# Mutating a minibinder against a NUDIX hydrolase

Our target is a NUDIX hydrolase from Actinospicaceae.

Target sequence: MTTIGFTPEETAAWYASVPKLALSANAVLRDPEGRVALVRNTYREGWSLPGGVVDDNEPPADACVREVREELGFEVSPDAPVRLLAVQWAERGQGPVQFLSLTFDVGVCPDPSALRPQEDEIAEIGFFAVDELPEDLRPFMRARMDAINAGGFHDVAYLESRLR

Starting binder: SKEDLDEVVDMLFQMTMKQFKKTGGNIKELVKLFMEIQGVTEEEGLEMAKKFKEVSPKYSKEAYELFKNQVLSFFARR

This is the structural model for those sequences.
Amino acid sequence: MTTIGFTPEETAAWYASVPKLALSANAVLRDPEGRVALVRNTYREGWSLPGGVVDDNEPPADACVREVREELGFEVSPDAPVRLLAVQWAERGQGPVQFLSLTFDVGVCPDPSALRPQEDEIAEIGFFAVDELPEDLRPFMRARMDAINAGGFHDVAYLESRLR
Amino acid sequence: SKEDLDEVVDMLFQMTMKQFKKTGGNIKELVKLFMEIQGVTEEEGLEMAKKFKEVSPKYSKEAYELFKNQVLSFFARR
Repeated sequence: MTTIGFTPEETAAWYASVPKLALSANAVLRDPEGRVALVRNTYREGWSLPGGVVDDNEPPADACVREVREELGFEVSPDAPVRLLAVQWAERGQGPVQFLSLTFDVGVCPDPSALRPQEDEIAEIGFFAVDELPEDLRPFMRARMDAINAGGFHDVAYLESRLR
Repeated sequence: SKEDLDEVVDMLFQMTMKQFKKTGGNIKELVKLFMEIQGVTEEEGLEMAKKFKEVSPKYSKEAYELFKNQVLSFFARR
């Protein structure tokens, strides 16, 4: 008999003991000139990559596609490859959770003027050259985009964001 | 650094708003979320959830700042 603890109480205790992290997915969507889509949210200052928290039992690539549709009104082709560009771990420090962010290349938006910002959450959509990203891009996302750019959008970048 | 904490606040706010919208503002589900992600007691989570619901949470600067202040206050106690 193979055993790893079969009682509901033992199983629950084991899962409670396993380290946890929060999971988010962000998209790199480019225009035909290679500029990257960023958004301004309605509720705070600064530019961000499109994306958000991955739902329970949702593949992160699917979350990325869903968020691009929800936030930008853009349909990623079901045939287009959704490629991982970066994994970024963020130290918990004094916060409640460590987190992991996955960033995916979701391809090219052939007509940026057709995008429709989700008005509750998104105040503005902008496209920026990779070497001219806005100064108020969130710092973790800037570090992430710098690493992606250094790898030529080919290599998967791995980053650790620490509090020191 | 402060920048690291800001990104954590952003993520937690998005998680909270998503859960709030998904559950139709169910207090029990908000309390469960706050206990799981912020490590508060059930009594603390209930107080936080009631306060968050009172501002009729939406994607607004008021809701974001309330949430940010709650998170920063919690971390200051640790």

The structures and effects on binding that follow are a prediction model's presumably sensible guesses, and none has been measured.

## E3D and Y64E

We begin with E3D in the binder's first helix and Y64E in its fourth, a pair predicted to be harmful. Beforehand, the binder's Tyr64 rests against the target's Tyr43 and Arg44, while its Glu3 grazes target Pro139. Afterward, the binder cannot be placed with any confidence. Trading an aromatic ring for a negative charge may be the problem, but we cannot separate the two mutations. We keep the starting sequence.

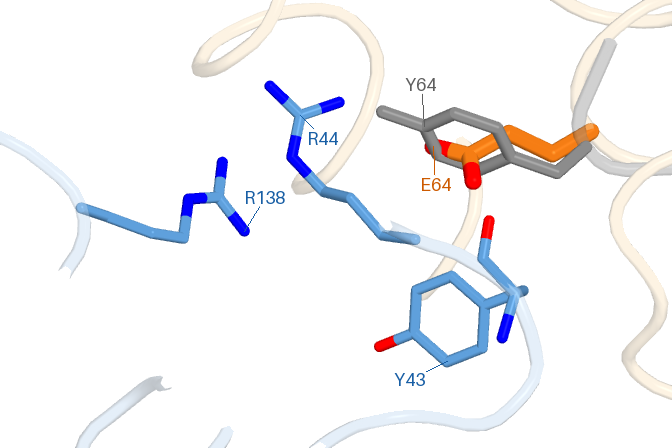
Y64E beside target Tyr43, Arg44 and Arg138, with the old side chain gray, the new one orange and target residues blue. These views use one predicted model apiece and draw its polar contacts as dashes; the text goes by what most predictions agree on, which may be fewer bonds.

## F75W

Next comes F75W, in the fourth helix, and it is expected to enhance affinity. Phenylalanine lies along the target loop of Gln94, Gly95 and Pro96. Tryptophan settles on Gly95, and binder Leu12 picks up target Val97. Glycine leaves its backbone exposed, which plausibly suits a broad, flat ring. This becomes our working design.

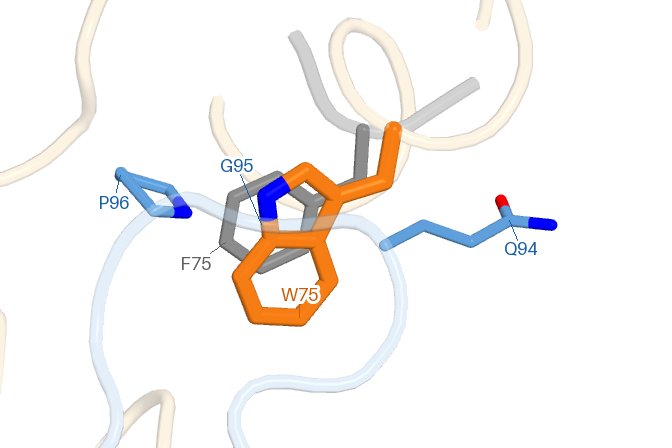
F75W with the target's Gln94, Gly95 and Pro96.

## Q38L

With Q38L, in the second helix, the binder outperforms the working design in silico, so we carry it forward. Glutamine leans on target Pro96, whereas leucine only brushes Gly95 and Pro96. Meanwhile, binder Trp75 gains target Gln94, and binder Leu12 lets go of target Val97. The benefit may be indirect, with a nonpolar neighbor helping to seat the tryptophan.

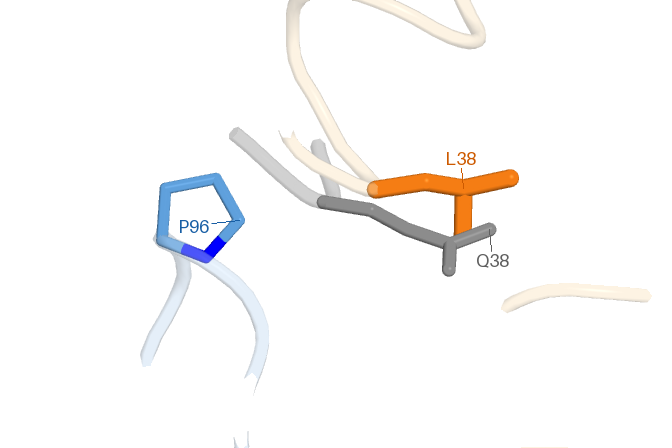
Q38L next to the target's Pro96.

## L38T

At the same position, L38T gives a poorer predicted binder. Threonine skims the target's Gly95 and Pro96 much as leucine does, and binder Arg78 even gains a hydrogen bond to the backbone of target Gln94. The contacts don't explain the loss. Perhaps the short, beta-branched threonine suits the helix less well. Leucine stays.

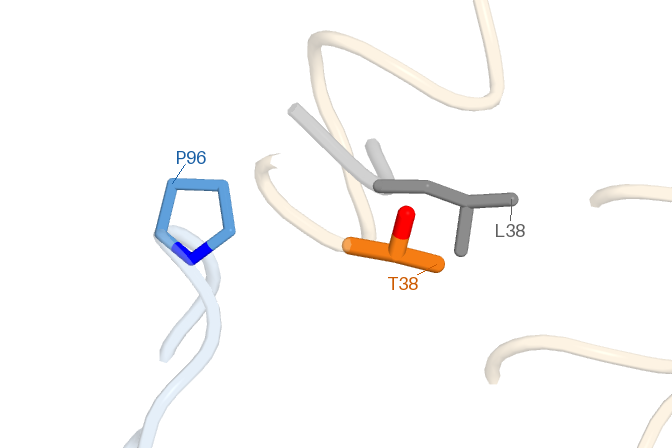
L38T next to the target's Pro96.

## S1G, L38A and K61H

This step combines S1G, L38A and K61H, and is expected to reduce affinity. At the binder's tip, Ser1 shares a backbone hydrogen bond with target Leu163, which glycine fails to keep. Binder Ala38 retains only a faint contact with target Pro96. In the fourth helix, Lys61 lies against target Tyr43 and forms a salt bridge with target Glu45; histidine, usually uncharged, replaces both with a hydrogen bond to the Tyr43 backbone. Any of these losses could matter, and we discard all three mutations.

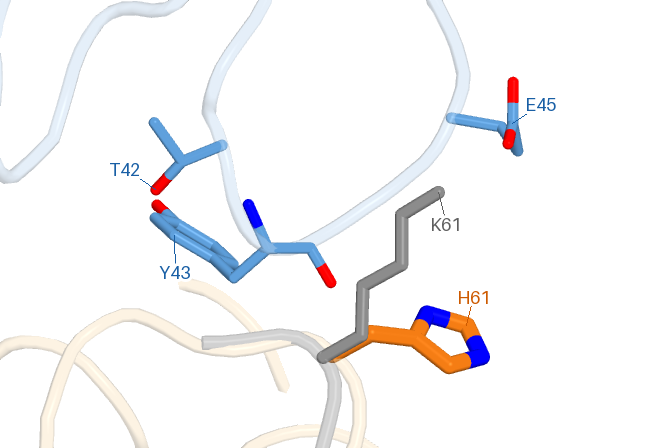
K61H among the target's Thr42, Tyr43 and Glu45.

## W75F

W75F returns phenylalanine to the fourth helix, now with Leu38 present, and it underperforms in silico. The smaller ring contacts the target's Gly95 and Pro96, where tryptophan covers Gln94 and Gly95. We have now seen the same preference in two backgrounds, which supports the idea that this loop favors the larger ring. We retain tryptophan.

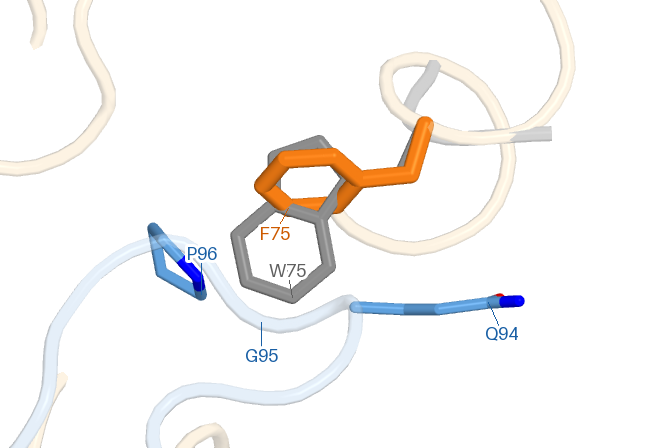
W75F along the target's Gln94, Gly95 and Pro96.

## G39K and Y59R

Two loop mutations, G39K and Y59R, are together predicted to be harmful. Binder Tyr59 makes a backbone hydrogen bond with target Thr42 and nestles against the target's Tyr43, Asp120 and Glu121. You might expect arginine to suit those acids, yet it finds no lasting contact. The binder also loses the hydrogen bond from its Asp10 to target Tyr43 and the salt bridge from its Lys61. Gains elsewhere, including binder Lys39 against target Pro96, apparently fall short. Losing tyrosine is a plausible cause, though it isn't tested alone, and we keep neither mutation.

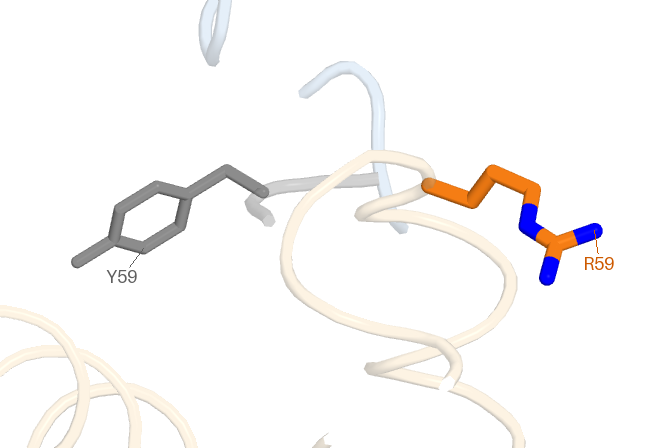
Y59R with the old binder laid onto the new pose, and no target residue near enough to draw.

## D4L and V8I

Now we make D4L and V8I in the first helix, and the result is expected to be a stronger binder. Binder Asp4 hardly reaches the target's Arg162 and Leu163, but leucine fits against both, plus Phe140 and Ser161. Binder Ile8 has only glancing contacts, giving up valine's firmer hold on target Phe99, which binder Met15 now meets. Binder Asp6 adds a backbone hydrogen bond with target Arg138. Leucine's hydrophobic packing looks like the main gain, but the credit belongs to the pair, and both join the working design.

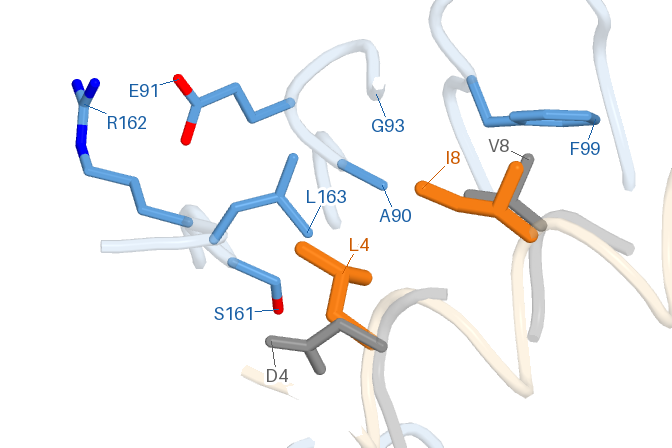
D4L and V8I with target Ala90, Glu91, Gly93, Phe99, Ser161, Arg162 and Leu163.

## M15L and Y64F

M15L and Y64F together are predicted to be harmless, with no clear gain. In the first helix, Met15 spans the target's Ala22, Val53 and Phe99, while the shorter leucine reaches only Val53. Binder Phe64 keeps tyrosine's contacts with target Tyr43 and Arg44, suggesting that the hydroxyl is dispensable. Binder Glu7 switches its salt bridge from target Arg138 to Arg44. The working design stays as it is.

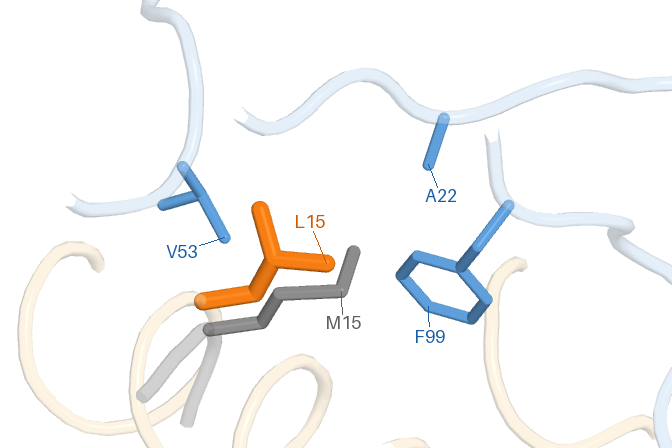
M15L facing the target's Ala22, Val53 and Phe99.

## M11Y, K18H and W75K

Combining M11Y, K18H and W75K is expected to reduce affinity sharply. In the first helix, Tyr11 leaves methionine's partner, target Phe99, for Ala22, Leu23, Ser24 and Val53. Binder Lys18 has a salt bridge to target Asp55 and a hydrogen bond to the backbone of target Val53; histidine only touches and hydrogen-bonds to Asp55. Binder Lys75 replaces the ring's packing with a hydrogen bond to the backbone of target Gln94. Binder Leu4 also slips off target Phe140 and Ser161. With so much disturbed, we cannot blame one mutation, and we drop the set.

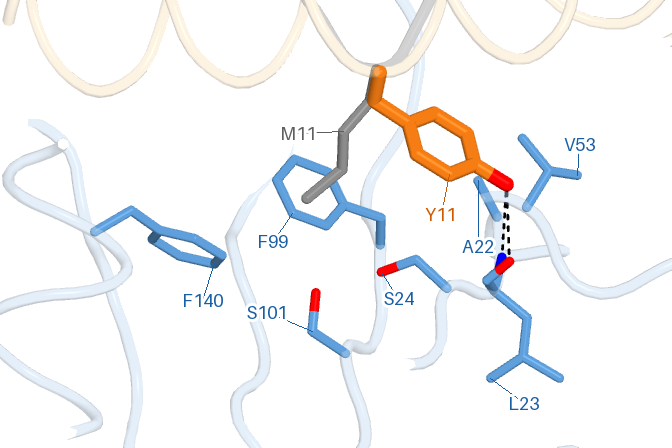
M11Y with target Ala22, Leu23, Ser24, Val53, Phe99, Ser101 and Phe140.

## F13Y

F13Y, in the first helix, leaves predicted affinity about where it is. Either ring sits against target Tyr43, so the added hydroxyl seems to offer little. Binder Tyr59 loses its hydrogen bond with target Thr42, and binder Lys61 its salt bridge with target Glu45, at no evident net cost. We don't adopt the mutation at this step.

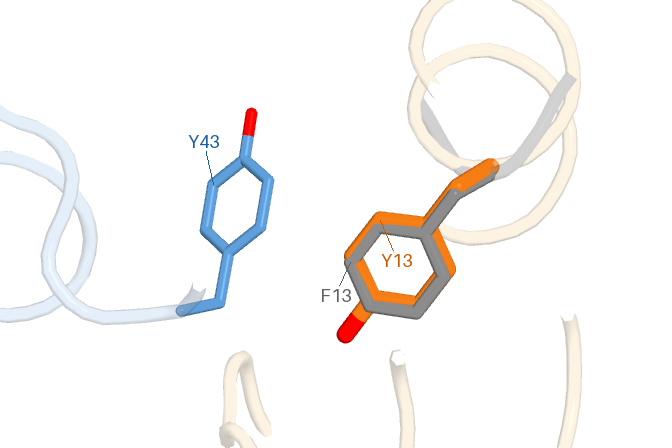
F13Y against the target's Tyr43.

## M11P

M11P puts proline inside the first helix, and it is predicted to be harmless. Like methionine, it contacts target Phe99. The start of the binder rearranges, losing contacts with the target's tail at Ser161, Arg162 and Leu163 while gaining others at Arg138, Pro139 and Phe140. These shifts may cancel out, though proline's tendency to break helices calls for caution. Methionine remains.

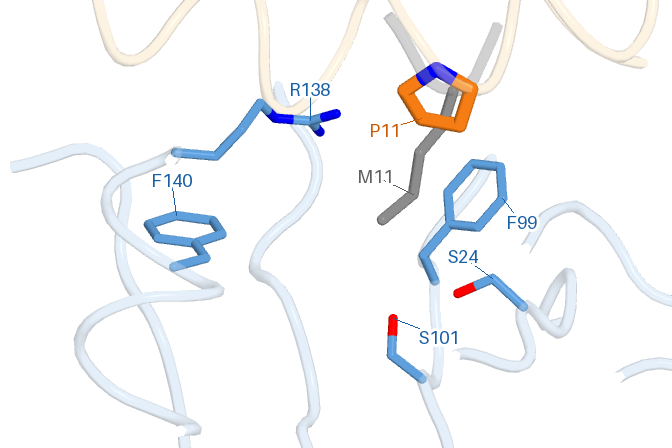
M11P with target Ser24, Phe99, Ser101, Arg138 and Phe140.

## Y64A

Y64A removes a ring from the fourth helix, and the design performs about equally in silico. Alanine still touches target Tyr43 but no longer reaches Arg44, which gains a salt bridge from binder Glu7. So the ring is not essential, and our opening result more likely reflects the added charge, E3D, or both. We leave the working design unchanged.

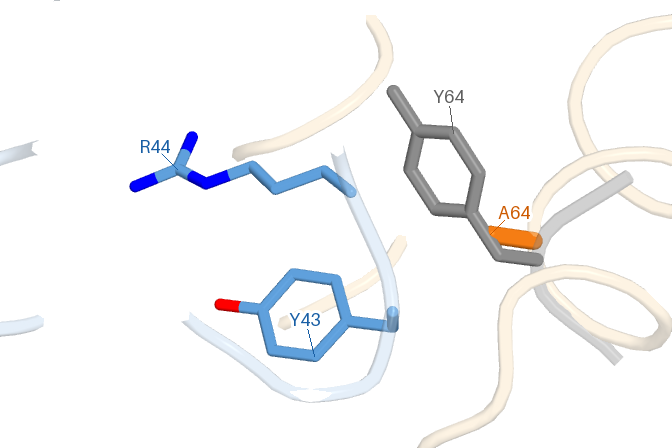
Y64A beside the target's Tyr43 and Arg44.

## E3K

Reversing a charge early in the first helix, E3K is expected to make a weaker binder. Both side chains lie against target Pro139, and the binder even gains contacts, from its Glu7 to target Arg138 and from its Tyr59 to target Glu121. None of that accounts for the result. Lysine may be less welcome near the target's arginines, but that is conjecture. We keep glutamate.

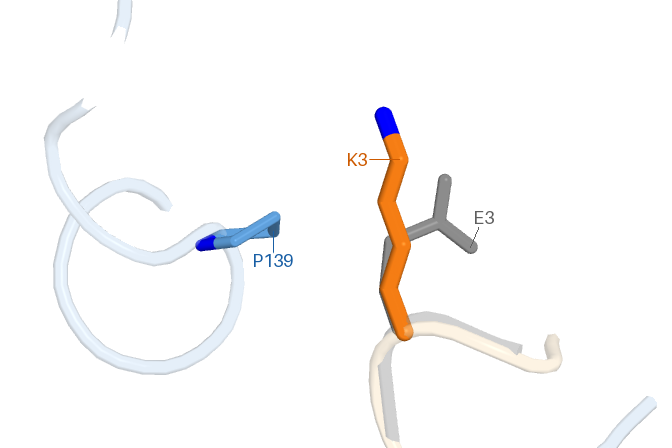
E3K at the target's Pro139.

## K2D, F13Y and Y64F

K2D, F13Y and Y64F together are predicted to be helpful, and we adopt all three. Binder position 2, in the first helix, has no consistent target contact before or after. Binder Tyr13 stays on target Tyr43, and binder Phe64 on Tyr43 and Arg44.

Around them, binder Asp10 gains packing against target Tyr43 and a salt bridge to target Arg138, while binder Glu7 moves from Arg138 to Arg44. The binder's Asp6 and Tyr59 lose backbone hydrogen bonds. Both aromatic swaps appear in earlier neutral steps, so the gain may come from combining them, from the extra negative charge, or from both.

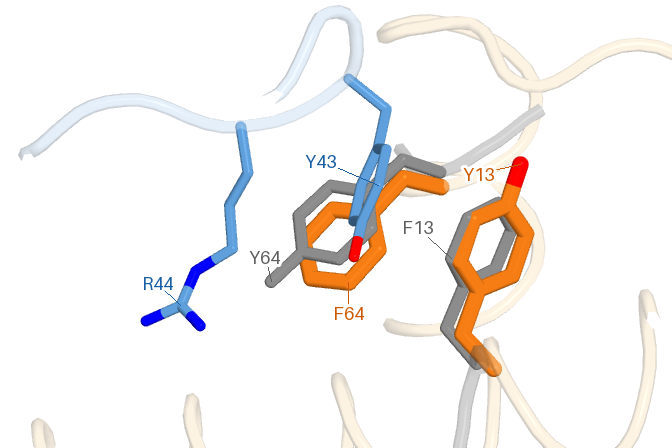
Y64F and F13Y around the target's Tyr43 and Arg44.

## What this target wants

That last design is the best overall and a far better predicted binder than the start, with a confidently modelled interface. It carries K2D, D4L, V8I, F13Y, Q38L, Y64F and F75W.

Final sequence: SDELLDEIVDMLYQMTMKQFKKTGGNIKELVKLFMEILGVTEEEGLEMAKKFKEVSPKYSKEAFELFKNQVLSFWARR

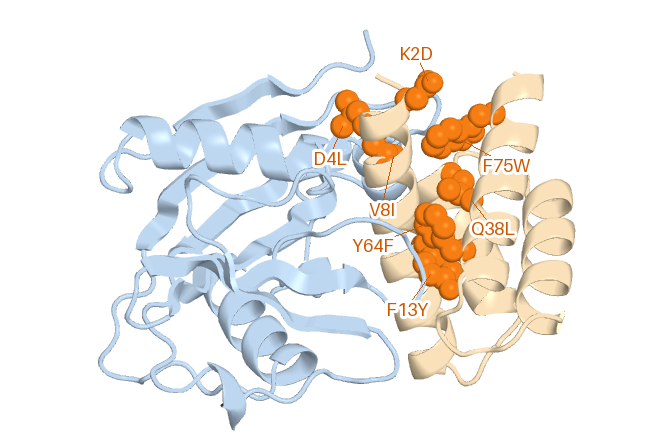
The final complex, with the target pale blue, the binder pale orange and side chains that differ from the start as orange spheres.

The predictions favor a first helix with a nonpolar face: Leu4 against the target's Phe140 and tail, and Met11, Leu12 and Met15 around target Phe99. Complementary charges accompany it, with binder Glu7 and Asp10 at the target's Arg44 and Arg138 patch, binder Lys18 at target Asp55, and binder Lys21 at target Asp120.

Around target Tyr43, the favored design has aromatic rings at binder positions 13, 59 and 64, although 64 tolerates alanine, plus Lys61 reaching target Glu45. At the target's Gln94 to Pro96 loop, single mutations give the clearest advice: tryptophan over phenylalanine at binder position 75, and leucine over glutamine or threonine at 38.

The predictions argue against lysine at binder position 3. Less certainly, since these mutations come in groups, they also discourage glutamate at 64, arginine at 59, histidine at 18 or 61, tyrosine at 11 and lysine at 75.